User: How does this minibinder sit on its target, a DUF427 domain-containing protein from Rhodococcus?

Target: MQVSIAGAVVAETRKPVLLFETRLPVRYYLPSADVDFSVLEETDLHTSCPYKGTARYWSFTGPPRAENLAWSYPDPLPAVAPIAGHIAFYDEKVDLVVDGVPVPRPGG

Starting binder: QLSLKEKAKKMKKKFEKQLEEVEGEEGEEEEIKKESLRNKIEILERMIKILEKYGASAEMELIPTVKTKGIFETYHLSN

In silico complex, binder last:
Amino acid sequence: MQVSIAGAVVAETRKPVLLFETRLPVRYYLPSADVDFSVLEETDLHTSCPYKGTARYWSFTGPPRAENLAWSYPDPLPAVAPIAGHIAFYDEKVDLVVDGVPVPRPGG
Amino acid sequence: QLSLKEKAKKMKKKFEKQLEEVEGEEGEEEEIKKESLRNKIEILERMIKILEKYGASAEMELIPTVKTKGIFETYHLSN
Repeated sequence: MQVSIAGAVVAETRKPVLLFETRLPVRYYLPSADVDFSVLEETDLHTSCPYKGTARYWSFTGPPRAENLAWSYPDPLPAVAPIAGHIAFYDEKVDLVVDGVPVPRPGG
Repeated sequence: QLSLKEKAKKMKKKFEKQLEEVEGEEGEEEEIKKESLRNKIEILERMIKILEKYGASAEMELIPTVKTKGIFETYHLSN
């Protein structure tokens, strides 16, 4: 699985964790070791979920810059423990490719 | 061992059978159970579509979660 922004590969993994949630799009969580953090900047944004915990966010530094396009839950509850230390990206802000097949953008 | 897609299809059939068994029951607890089963079936249908489109590798991990009226559940595709 590969994630690109403006033609630049920012992450690539063979071990994605796919989280399926009721009434939400599937999210692809990539091991942090497979993410290029040299092009990402952690921000002050934090959001909370009762079963995933508190998310930390990153922006893509550019070009072009994309604010808070990635997140991670460093300490999730046991039921979703495999997403711990994994990075997810908003589908509308990145290009996702799974097994050479582009993932369609949600909502549009 | 069954493939991830076969495990998902088997589990979907199990939940469909359970839903049929409780469909005629009434009450607040029973309606929550029916809604939870419908949500689980929907999640499995979405998983099966992904596995059919992209192929299932042993390296990919799928986590189904269901939230029904504030009740959170997960279930695994393992045997």

Advisor: The binder's first strand pairs with the target's backbone from P16 to T22. Its second helix gathers I43, R46, M47 and I50 around target F20, and its second strand reaches target Y51 and A79. All structures and outcomes here are computed, with no experimental confirmation. Each candidate is made from, and compared with, the working design, meaning the best so far.

User: In the helix, R46 touches target F20 and hydrogen-bonds to the backbone of target E21 and L24. Loop residue E59 touches target K15 and forms a salt bridge with target R14. Are R46E and E59S together tolerated without loss of predicted affinity?

Advisor: No, predicted affinity falls, so the starting design stays. E46 keeps only the F20 contact, and S59 merely grazes the target. The lost polar bonds may matter, but either replacement could be responsible.

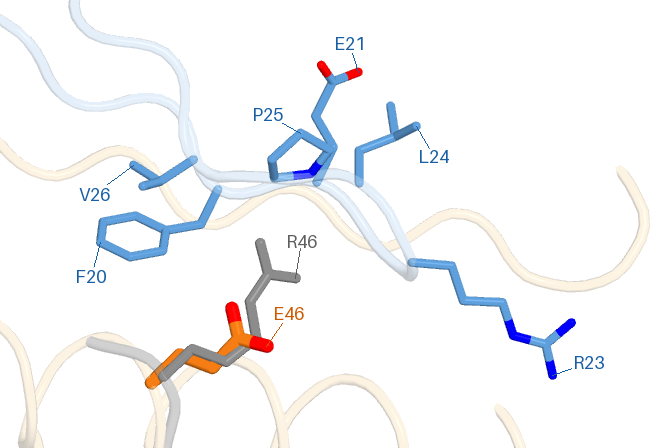
R46E near target F20, E21 and L24, with the old side chain gray, the new one orange and the target blue. Here and below, any dashes link polar atoms that lie close in one sampled model; the description keeps to bonds found in a majority of the models.

User: On the first strand, K67 hydrogen-bonds through its backbone to target T22. Should K67F be considered a predicted gain-of-binding variant?

Advisor: Yes, it gains modelled binding and joins the working design. The T22 bond persists, while binder S57 gains a bond to the backbone of target R14 and binder E59 stops packing there. These contacts don't clearly explain the gain.

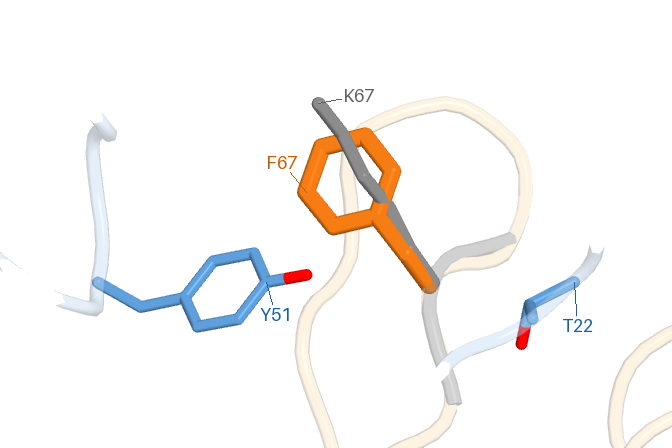
K67F beside target T22 and Y51.

User: Strand residue T65 hydrogen-bonds to the backbone of target F20. Can you tell me whether T65H damages the interface?

Advisor: No, binding is expected to hold, though the working design keeps threonine. H65 pairs with the backbone of target F20 and T22, bonds to target E21, and touches target Y51 and V80, while binder I63 leaves target V17. Extra contacts need not bring a gain.

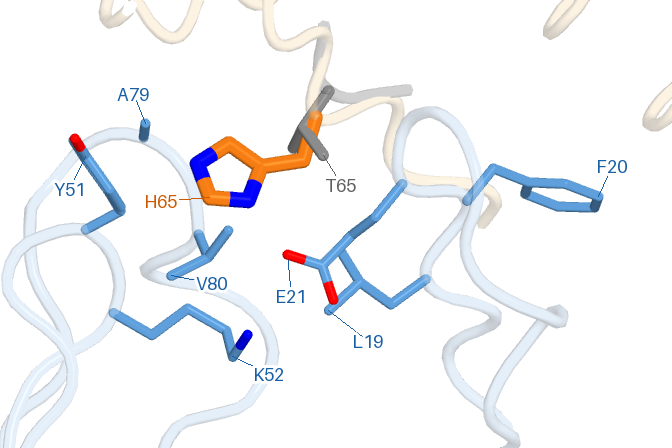
T65H among target F20, E21, Y51 and V80.

User: H76, on the second strand, has no steady target contact. Does H76Y combined with T65H improve predicted binding?

Advisor: No, it makes predicted binding worse, and neither is kept. H65 repeats its contacts, and Y76 bonds to the backbone of target A79. Since T65H alone is neutral, tyrosine seems the liability in this pair, for reasons the contacts don't reveal.

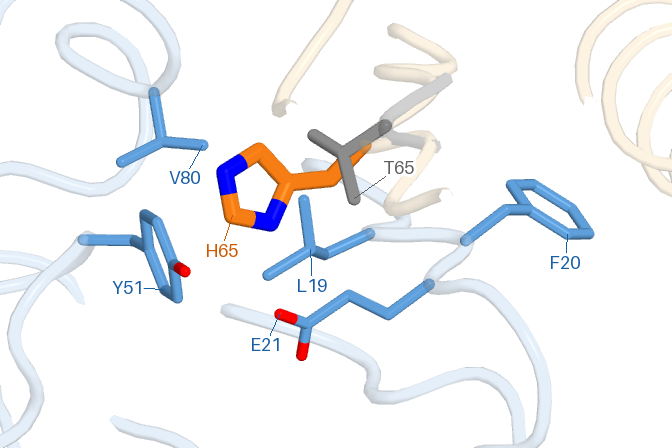
T65H near target L19, E21 and Y51.

User: E59 now touches target K15, and second-strand F72 lies against target Y51 and A79. Are E59D and F72A tolerated?

Advisor: No, computed affinity drops, and the candidate is set aside. D59 still touches K15, while A72 keeps Y51 but loses A79. Alanine may cover too little surface, though its effect isn't isolated.

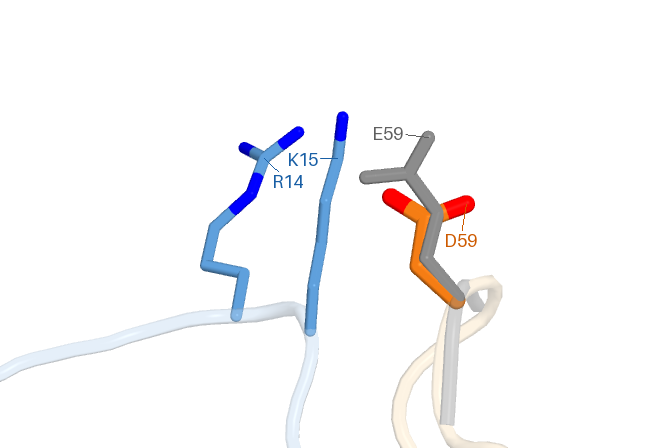
E59D beside target R14 and K15.

User: Loop residue M60 rests on target P16 and L18. Strand residue E61 pairs with their backbone and touches target P82. Does M60V with E61N count as a gain?

Advisor: No, it loses predicted binding and is dropped. The pairing survives, but V60 loses L18, and N61 trades P82 for target V17. Shorter side chains may fit this hydrophobic stretch less well.

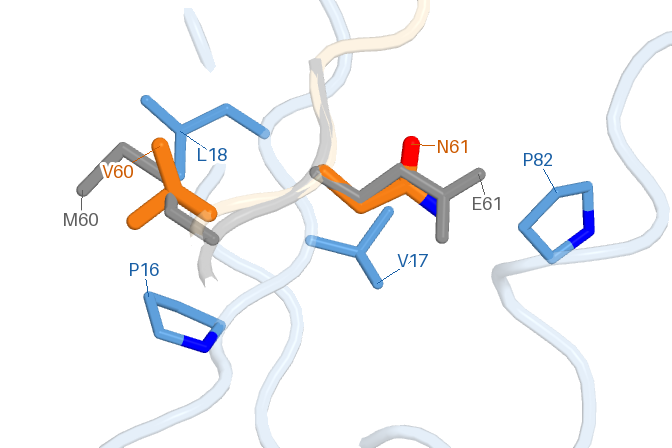
M60V and E61N with target P16, V17, L18 and P82.

User: T65 bonds to the backbone of target F20, and its neighbour V66 just brushes target T22. Do T65S and V66E damage the interface?

Advisor: Yes, binding is expected to suffer greatly, so neither is kept. S65 retains the F20 bonds and touches target E21, while E66 remains peripheral. The contacts explain little, but losing beta-branched residues, which favor strands, may loosen this segment.

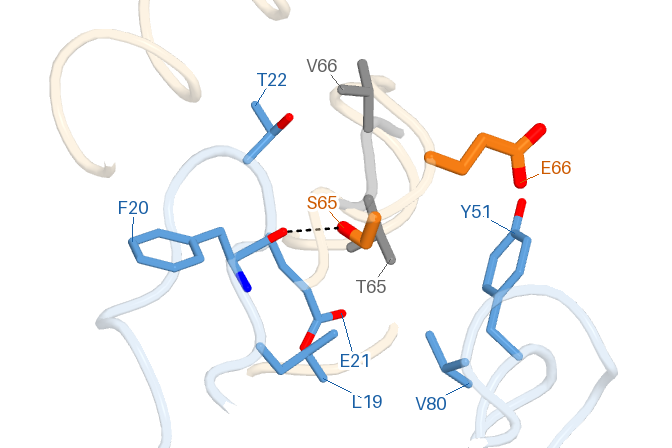
T65S and V66E near target F20, E21 and T22.

User: In the helix, M47 presses on target F20, and K53 skims target V101 and P104. Does M47R with K53M improve modelled binding?

Advisor: No, modelled binding is far worse, and the candidate is discarded. It has no reliable placement, so new contacts can't be read. A charge in the hydrophobic cluster around F20 is a plausible cause, but K53M could contribute.

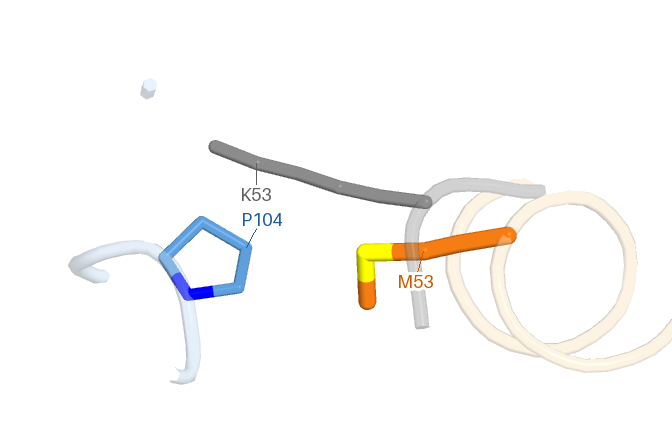
K53M near target P104.

User: Helix residues I43 and I50 both touch target F20, and I43 also meets target E21. Are I43L and I50L tolerated?

Advisor: No, predicted affinity declines, so the isoleucines stay. Both leucines reach F20, but L43 loses E21 and L50 adds target L18. Side-chain shape seems to matter here as well as hydrophobicity.

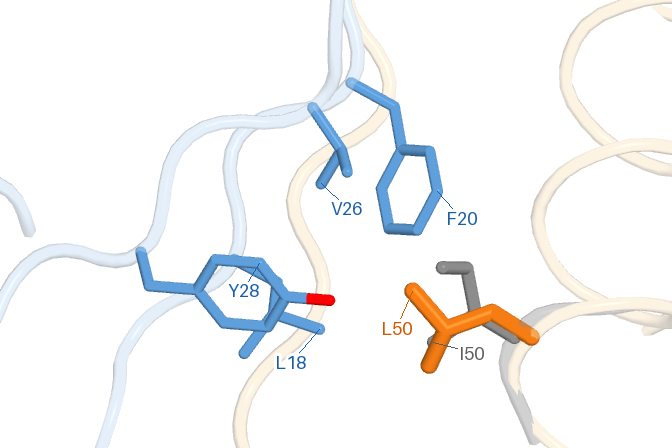
I50L among target L18, F20, V26 and Y28.

User: Loop residue A58 makes no lasting contact, and F72 touches target Y51 and A79. Should A58L with F72R be considered a gain?

Advisor: Yes, it gains predicted binding, and both enter the working design. L58 nestles against target M1, R14, P16 and V98, while R72 keeps only Y51. Binder E59 now pairs with the backbone of target R14. Leucine filling a largely hydrophobic patch may help, although the replacements aren't separated.

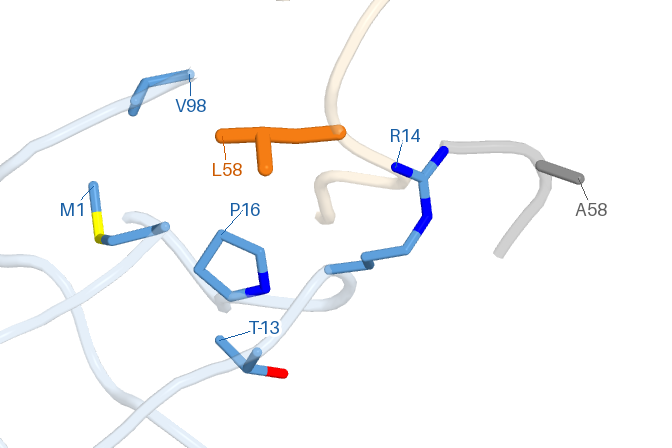
A58L near target M1, R14, P16 and V98, with the old binder laid onto the new pose.

User: I50 now contacts target L18, F20 and V26. Would I50F damage the interface?

Advisor: Yes, predicted binding suffers, and I50 stays. F50 touches target L18 and Y28 but loses F20 and V26. As with leucine, the shape may suit this site less well than isoleucine's.

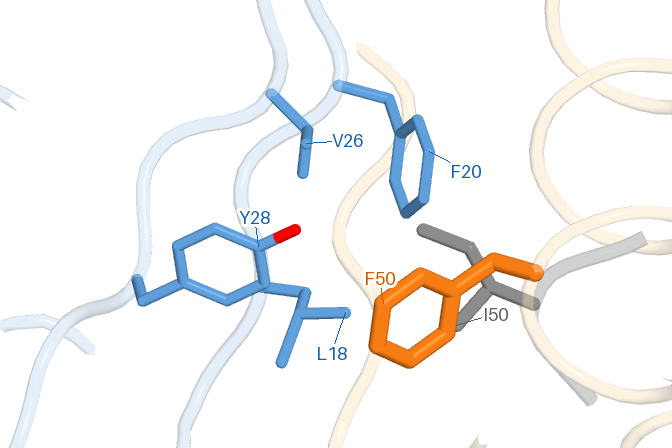
I50F among target L18, F20, V26 and Y28.

User: F67 now lies against target T22 and Y51, besides its backbone bond to T22. Does the reversal F67K improve predicted binding?

Advisor: No, it's predicted to be roughly neutral, and F67 is retained. K67 keeps the bond but loses the packing, while binder T74 gains target A79. The ring's benefit apparently depends on the surrounding sequence.

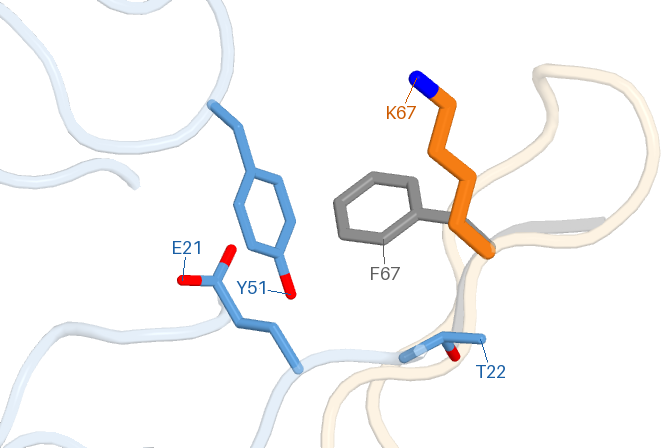
F67K beside target E21, T22 and Y51.

User: L58 sits against target M1, R14, P16 and V98. Is L58P tolerated?

Advisor: No, computed affinity falls sharply, and the candidate is dropped. P58 makes no steady contact, and binder E59 loses its backbone pairing with R14. In this sequence, proline may both remove useful packing and constrain the loop awkwardly.

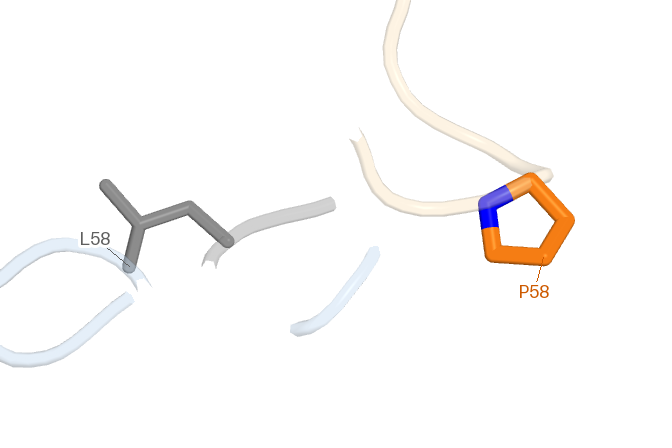
L58P, with the old binder laid onto the new pose and no target residue close enough to draw.

User: E59 pairs with target R14 and touches target K15, while F67 engages target T22 and Y51. Is E59Y with F67V a gain?

Advisor: No, it loses much predicted binding, and neither is kept. Y59 preserves the old contacts, but V67 scarcely reaches T22. Unlike lysine, it loses the backbone bond, which may matter, though tyrosine could share the blame.

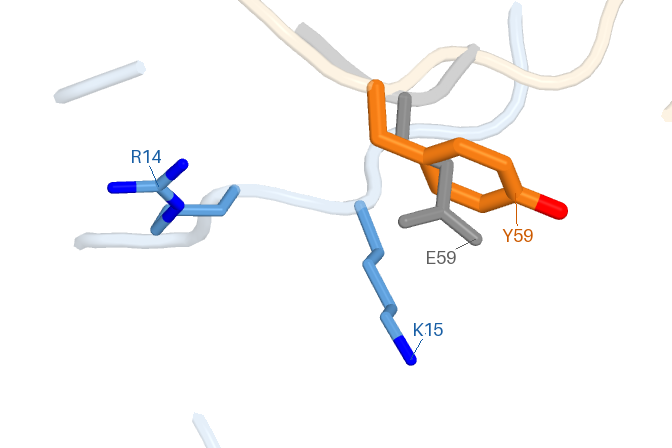
E59Y beside target R14 and K15.

User: Helix residue Y54 touches target V98, and strand residue L62 covers target L18 and F20. Can you tell me whether Y54E with L62R damages the interface?

Advisor: Yes, binding is expected to suffer severely, so both are discarded. No dependable bound arrangement emerges. Each replacement puts a charge against hydrophobic surface, so either might be disruptive.

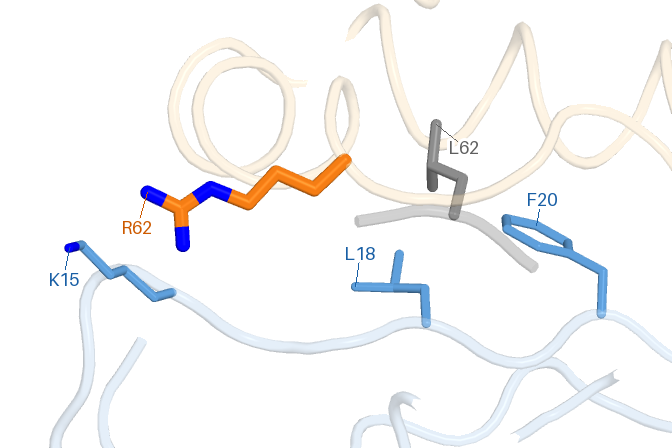
L62R near target K15, L18 and F20, with the variant laid onto the earlier design's pose.

User: E59 and E61 pair with the target's backbone at R14, P16 and L18, and touch its K15 and P82. Does E59N with E61K improve modelled binding?

Advisor: No, modelled binding is about the same, and the glutamates stay. The pairing persists, N59 loses K15, and K61 keeps P82 while adding target V17. Backbone bonding seems more important here than negative charge.

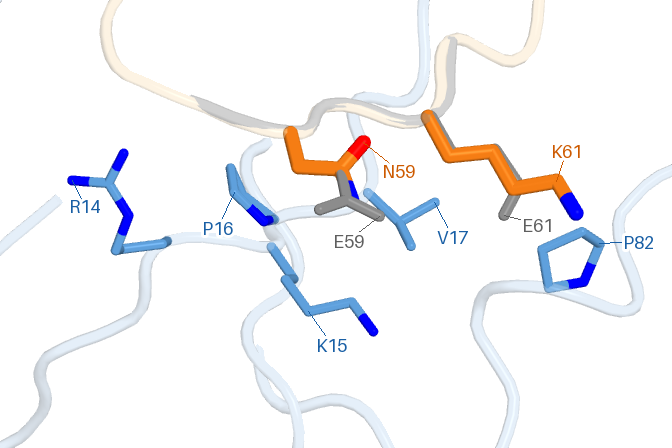
E59N and E61K with target R14, K15, P16, V17 and P82.

User: L58 contacts target M1, R14, P16 and V98, and R72 leans on target Y51. Are L58F and R72G tolerated?

Advisor: No, predicted affinity drops steeply, and neither is kept. F58 loses R14, G72 has no steady contact, and binder M60 leaves target P16. The ring may crowd the loop, or glycine may loosen the second strand.

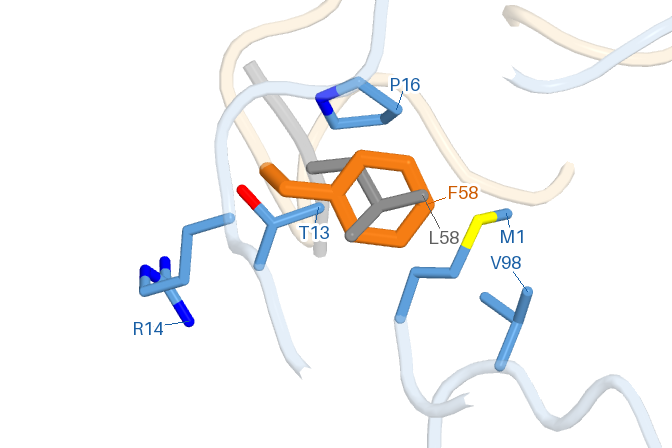
L58F among target M1, R14, P16 and V98.

User: L58 occupies that same patch, while first-strand P64 only grazes target F20. Should L58P with P64M be considered a gain?

Advisor: Yes, it gains predicted binding and becomes the working design. P58 gives up the patch, and M64 still hardly meets F20. Binder S57, E61 and T74 gain contacts with target R14, V17 and A79, respectively. Since L58P alone fares far worse, P64M makes the difference in this background. Its own contacts don't explain why, but removing a proline may let the strand settle better.

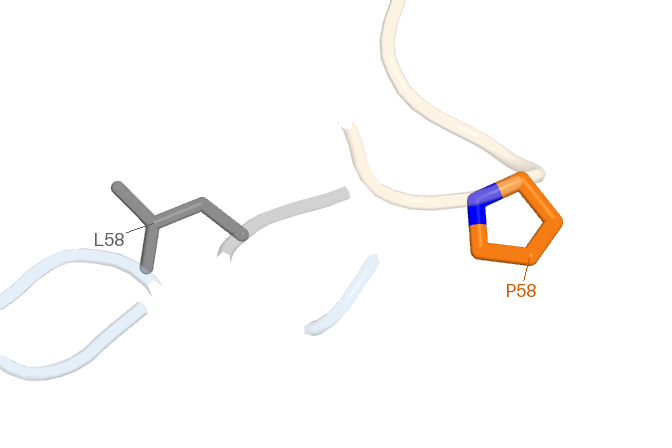
L58P, with the old binder laid onto the new pose and no target residue near enough to show.

User: Which design is best overall?

Advisor: The one carrying A58P, P64M, K67F and F72R. Its predicted binding is far better than the starting design's, and its interface is confidently modelled.

Final binder: QLSLKEKAKKMKKKFEKQLEEVEGEEGEEEEIKKESLRNKIEILERMIKILEKYGASPEMELIMTVFTKGIRETYHLSN

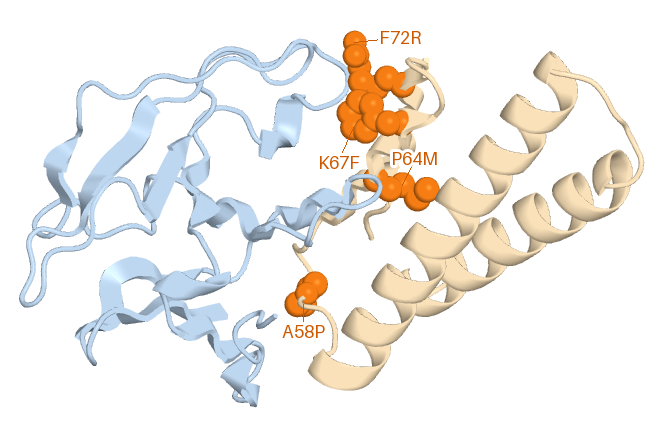
The whole final complex, target pale blue and binder pale orange, with side chains that differ from the start as orange spheres.

User: What does this target want from a binder?

Advisor: The predictions favor a strand whose positions 61, 63, 65 and 67 make backbone hydrogen bonds along target P16 to T22. Beside it, they favor hydrophobic cover for target L18 and F20 from binder I43, M47, I50, M60 and L62, with isoleucine preferred at 50. Binder R46 bonds to the target's backbone, and Y54 rests on target valines. A large side chain at binder 72 seems to suit target Y51, while 59 and 61 can do without negative charge.

They disfavor charges on the hydrophobic face, tiny residues at 72, and losing the beta-branched pair at 65 and 66, though these lessons come from paired replacements. Binder positions 58 and 64 are best chosen together: proline at 58 is favored with methionine at 64, and strongly disfavored with proline there.